A lone glutamate, bordered by arginines and hydrophobic side chains, marked the site studied on the target, a DUF982 domain-containing protein from Rhizobiaceae. The site was largely helical, with a loop that carried a methionine and a proline. Variants of a 94-residue minibinder were ranked against it in succession, each made from the running best and compared with it. No binding was measured, and every structure and outcome described here was computed.

Target sequence, possibly a single domain of the protein: MPWTIPLTVRLSNGLTHTFASVYEALDFLENEWPLRKGERYERAVRTCRRALNRMTPAAVAREAFIAACLEAGMPLVMASPSREPQGDSVKAAQRA

Starting binder sequence: MSLKELFEKYVEKEVKSYKEKGSKFKDPELIKRSPKAAKLYKDSPDDFLSKEEKEEFVKFVANVSEKYGKKYGLDLIIDIVEEFFEELNKLRNQ

## Variant 1: S23F

With S23F, the predicted association of the binder with the target seemed to hold. The serine, in a binder loop, had no steady contact with the target, and the phenylalanine only grazed target R40. The ring probably lay too far out to bury much surface. The starting design remained the running best.

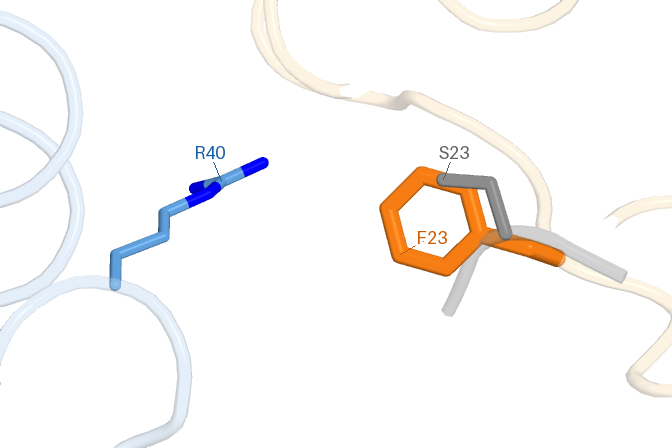
Binder edit S23F beside target R40, with the old side chain in gray, the new one in orange and the target residue in blue. Only one of the repeated predictions is pictured each time, with dashes for its possible hydrogen bonds; a bond that most other predictions lack is treated as absent in the text.

## Variant 2: R33W

R33W yielded what was predicted to be a far looser binder. In binder helix 2, R33 had formed a salt bridge with target E63, the site's glutamate, and rested against target I66, despite the like charge of target R62 nearby. The variant could not be placed reliably on the target. A rigid, neutral indole presumably could not stand in for a long, flexible cation, and the arginine was retained.

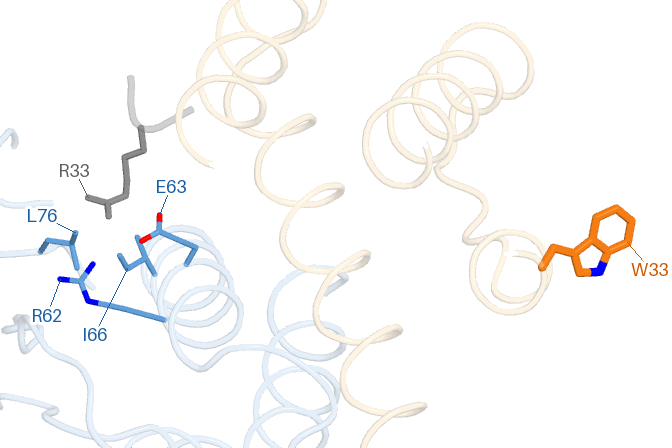
R33W laid onto the earlier design's pose, with target R62, E63, I66 and L76.

## Variant 3: D46F

For D46F, the result was a sharp deterioration in predicted binding. The aspartate, in a binder loop, had lain against target P57, whereas the variant gave no dependable pose. Aromatic rings often stack well on proline, so the old contact alone did not explain the loss. The loop may have needed a small polar residue to keep its shape. The edit was dropped.

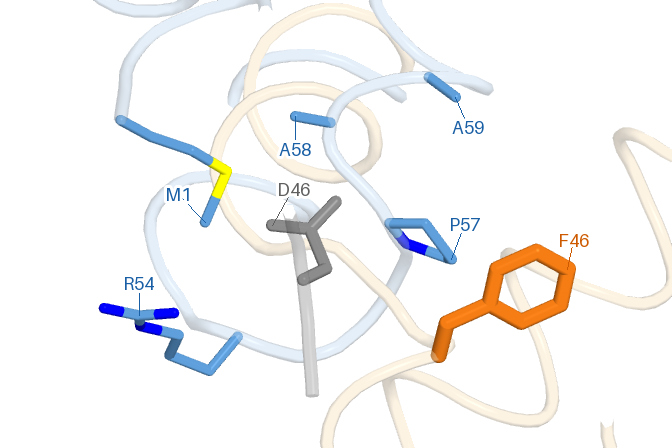
D46F superposed on the earlier pose, near target R54, P57, A58 and A59.

## Variant 4: I78Y and F85G

Swapping in I78Y and F85G left the binder much weaker in the prediction. Both positions lay in binder helix 4, where I78 had nestled against target R43, E63 and A64, and F85 had covered target T56 and P57. No trustworthy complex emerged. Tyrosine may have been too large for its recess, while glycine removed a ring and may have loosened the helix. The effects could not be separated, and neither edit was kept.

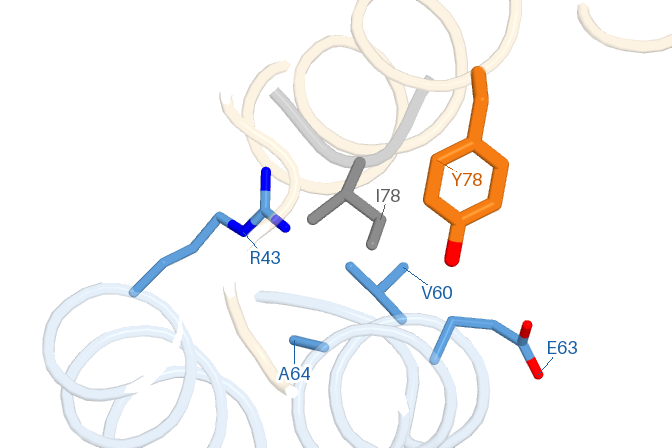
I78Y laid onto the earlier pose, among target R43, V60, E63 and A64.

## Variant 5: F48Y and N89M

In comparison to the running best, the binder carrying F48Y and N89M showed a large loss of predicted affinity. Binder loop residue F48 had lain along the target loop from R54 to P57. N89, in binder helix 4, had touched target M55 and hydrogen-bonded to its backbone. The variant's placement was uncertain, but the added hydroxyl may have been hard to accommodate, and a methionine side chain could not donate that hydrogen bond. Both edits were set aside.

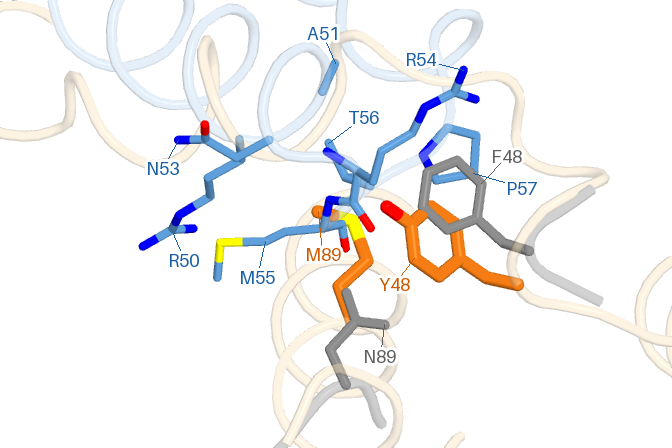
F48Y and N89M overlaid on the earlier pose, with target R50 and N53 through P57.

## Variant 6: Y41V and E82H

With Y41V and E82H, the modelled association seemed to deteriorate severely. Y41, in binder helix 2, had covered target A59 and V60. E82, in binder helix 4, had formed salt bridges with target R46 and R50 and a hydrogen bond with target T47. No reliable pose was obtained. Either the shorter reach of valine or the loss of negative charge beside the arginines could have been responsible, and the running best stood.

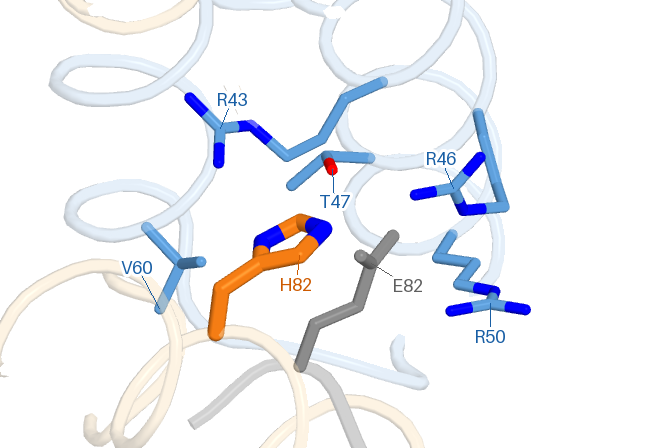
E82H laid onto the earlier pose, with target R43, R46, T47, R50 and V60.

## Variant 7: D75Y and E86W

D75Y and E86W, applied together, yielded a far looser binder by computation. In binder helix 4, D75 had paired with target R40 and R43, and E86 with target R50. The tyrosine instead leaned on target R40 and A67, and the tryptophan on target R50 and M55. The pose shifted: binder E82 gained a salt bridge with target R43, while binder R33 and I78 lost their packing against target I66 and R43, respectively. Aromatic contact apparently compensated poorly for charge pairing, and the pair was rejected.

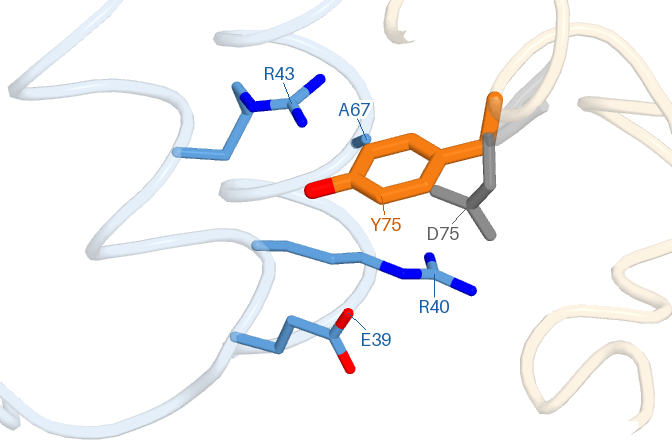
D75Y with target E39, R40, R43 and A67.

## Variant 8: K32Q

For K32Q, the outcome was an improvement in predicted binding. Neither lysine nor glutamine at this position in binder helix 2 touched the target steadily. Elsewhere, binder Y41 gained packing and a hydrogen bond with target E63, while binder R33 lost its salt bridge to that residue. These contacts did not clearly explain the gain, although shedding a positive charge may have helped near an arginine-rich surface. K32Q was carried forward into the new running best.

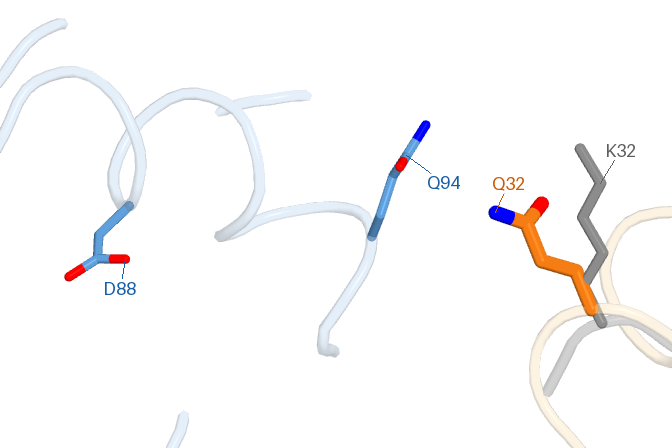
K32Q with target D88 and Q94.

## Variant 9: D79W and V81M

Swapping in D79W and V81M produced a binder expected to be much weaker. In binder helix 4, D79 had formed a salt bridge with target R43, which the tryptophan merely brushed. Binder V81 had sat against target V60, whereas the methionine met target E63 in a different overall pose. The lost charge, the added bulk or both may have displaced the helix. Neither edit was retained.

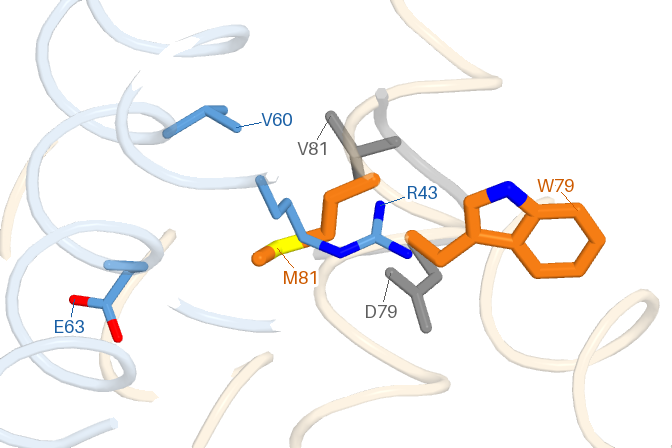
V81M and D79W with target R43, V60 and E63.

## Variant 10: E82S and N89A

Compared with the running best, the binder carrying E82S and N89A showed a steep fall in computed affinity. In binder helix 4, serine gave up the glutamate's salt bridge to target R46 and hydrogen bond to target T47, and scarcely reached target V60. Alanine still touched target M55 but no longer bonded to its backbone. As the pose shifted, binder Y41 parted from target E63 and binder V81 from target V60. The short side chains probably left the helix less well anchored, though the share of each was unknown. Both were discarded.

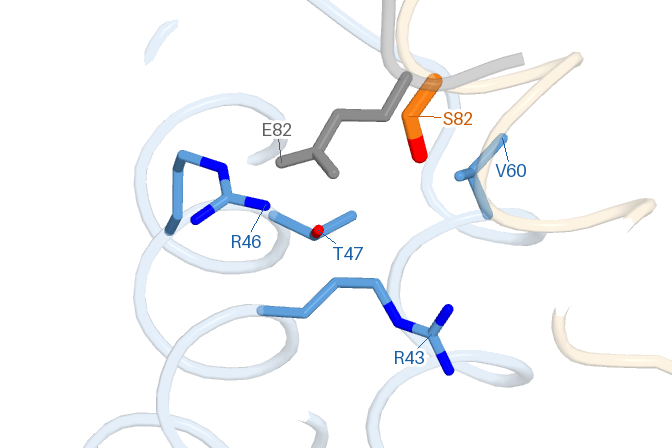
E82S with target R43, R46, T47 and V60.

## Variant 11: F48W

With F48W, the predicted association seemed to deteriorate greatly. In the binder loop, tryptophan met the same target residues as phenylalanine, R54 through P57, but the interface changed elsewhere. Binder R33, D43 and F85 gained contacts with target L76, I5 and V60, respectively. Binder Y41 lost its hydrogen bond to target E63, binder L74 its packing there, and binder D75 its backbone hydrogen bond to target R43. The larger ring may have fitted only at the expense of these interactions, and it was not kept.

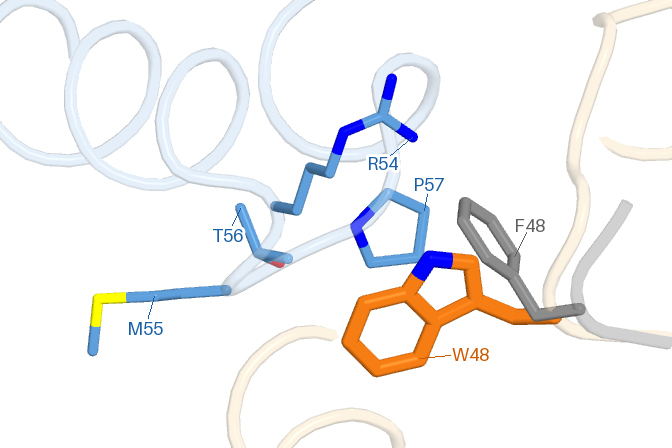
F48W with target R54, M55, T56 and P57, the old binder laid onto the new pose.

## Variant 12: D75V

D75V, applied alone, yielded a binder predicted to be far looser. The aspartate in binder helix 4 had formed salt bridges with target R40 and R43, and the valine variant could not be positioned with confidence. This isolated edit agreed with the earlier pair containing D75Y and suggested that the position needed a carboxylate to meet the arginines. D75 stayed.

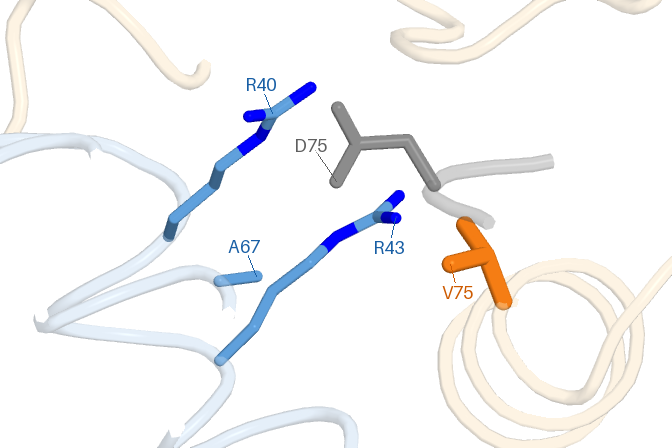
D75V with target R40, R43 and A67.

## Variant 13: A37L and I78L

For A37L and I78L, the finding was that predicted binding improved. In binder helix 2, A37 had hardly reached target E63, whereas leucine lay against target A59, V60 and E63. Binder L78 kept the isoleucine's partners, target R43, E63 and A64. Binder R33 regained its salt bridge to target E63, and binder Y41 exchanged target V60 and E63 for P57. Filling the space over a hydrophobic patch was a plausible source of the gain, but neither edit was tested alone. Both entered the running best.

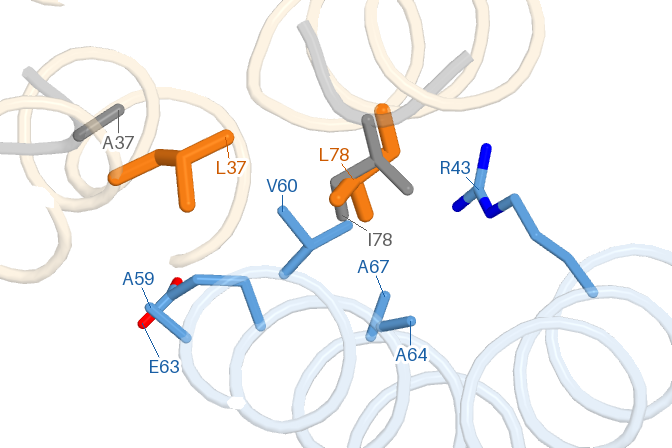
I78L and A37L with target R43, A59, V60, E63, A64 and A67.

## Variant 14: V81A and F85N

Swapping in V81A and F85N left a much weaker binder, according to the prediction. In binder helix 4, V81 had rested on target V60 and F85 on target P57, and the variant gave no credible pose. Both edits reduced nonpolar surface, which probably left this hydrophobic part of the target poorly covered. Neither was adopted.

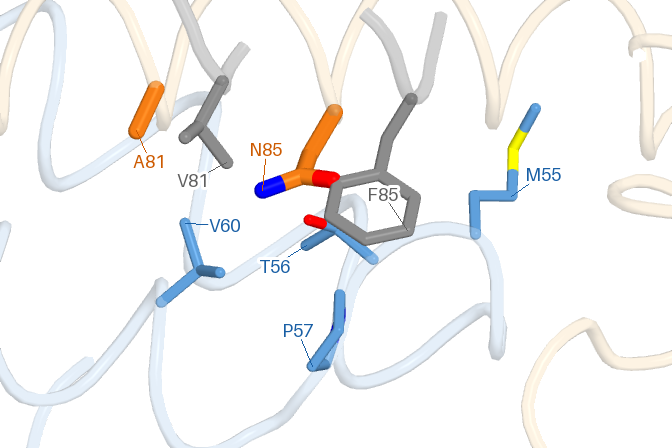
F85N and V81A superposed on the earlier pose, with target M55, T56, P57 and V60.

## Variant 15: L37I

In comparison to the running best, the binder carrying L37I showed a loss of predicted affinity. Isoleucine in binder helix 2 still touched target V60 and E63 but no longer reached target A59. Because the side chains are isomers, the difference pointed to shape: leucine branches farther from the backbone and seemed to span the patch better than isoleucine or the original alanine. L37 was retained.

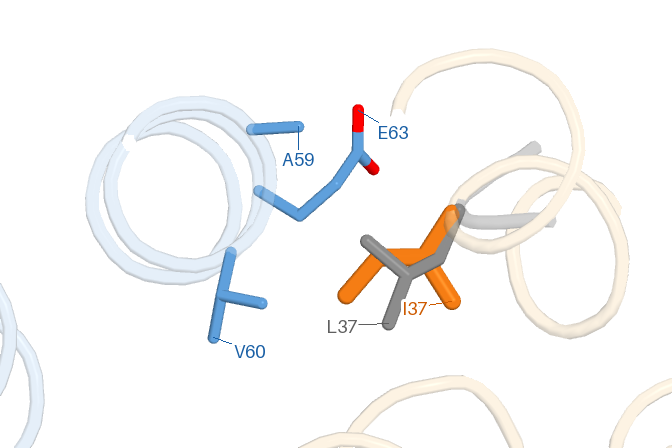
L37I with target A59, V60 and E63.

## Variant 16: F48I and L74F

With F48I and L74F, the modelled association seemed to improve. In the binder loop, isoleucine kept contact with target M55, T56 and P57 but not R54. In binder helix 4, phenylalanine lay against target E63, as leucine had. Binder D27 gained a salt bridge with target R40, while target Q94 acquired a backbone hydrogen bond with binder E29 and packing from binder Q32. Binder E29, L30 and L40 lost contact with target L70, A67 and E63, respectively. The benefit may have come from this wider adjustment and could not be assigned to either edit. Both were carried forward.

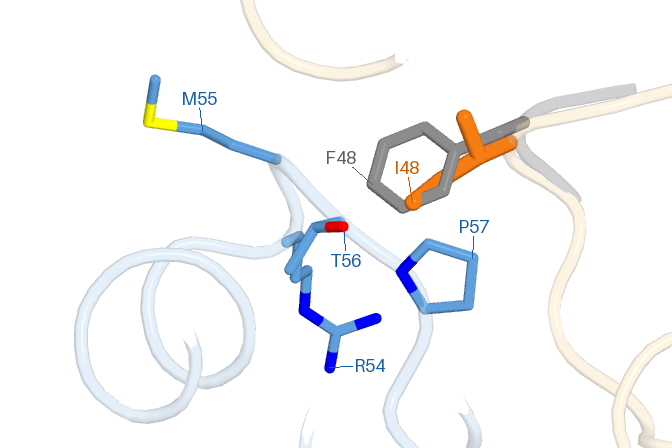
F48I with target R54, M55, T56 and P57.

## Variant 17: L30F and R33K

L30F and R33K, both in binder helix 2, yielded a far looser binder in the computation. Phenylalanine preserved the leucine's contact with target L70. Binder R33 had lain against target E63, I66 and A93, paired with the glutamate and hydrogen-bonded to the backbones of target A93 and A96, whereas lysine made no lasting contact. Binder F25 came to rest on target R40, but binder D27 lost its salt bridge there and binder Q32 left target Q94. The contacts suggested that charge alone could not replace the guanidinium group, although L30F may have contributed. Neither edit was kept.

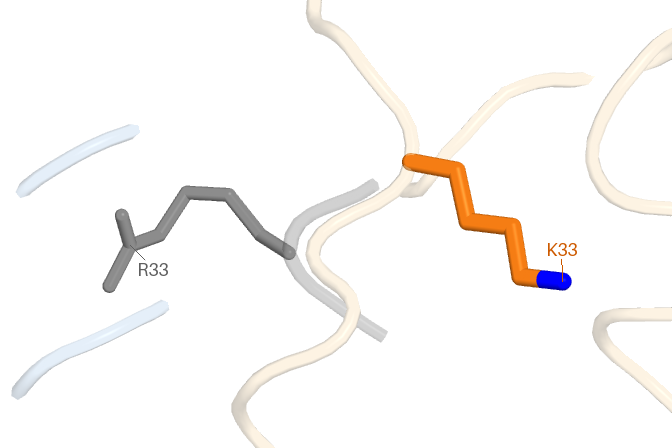
R33K, with the old binder laid onto the new pose and no target residue near enough to be drawn.

## The best design and the target's preferences

The best design overall was variant 16, which carried K32Q, A37L, F48I, L74F and I78L. It ranked far above the start, and its interface was predicted with confidence.

Final binder sequence: MSLKELFEKYVEKEVKSYKEKGSKFKDPELIQRSPKLAKLYKDSPDDILSKEEKEEFVKFVANVSEKYGKKYGFDLILDIVEEFFEELNKLRNQ

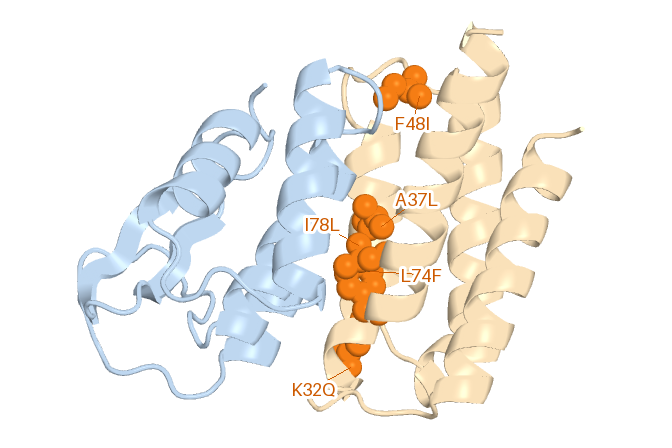
The whole final complex, with the target in pale blue, the binder in pale orange and the side chains that differ from the start as orange spheres.

The predictions favored an acidic edge on binder helix 4, with D75, D79, E82 and E86 facing target R40, R43, R46 and R50. Every variant that removed one of these carboxylates fared far worse, though only D75 was tested alone. In binder helix 2, they favored arginine at position 33, which reached target E63 and the backbone near the target's C terminus, and glutamine over lysine at position 32.

Around target M55 to A64, the predictions favored closely fitted hydrophobic side chains: leucine at binder positions 37 and 78, isoleucine at 48, valine at 81, and aromatic rings at 41, 74 and 85. The polar binder residues D46 and N89 bordered the target loop. Much of this evidence came from paired edits, so it supported combinations more firmly than individual residues. The changes to avoid were bulky aromatics in place of charged interface residues, side chains larger than phenylalanine at binder position 48, and shortening of the side chains that covered target P57 and V60.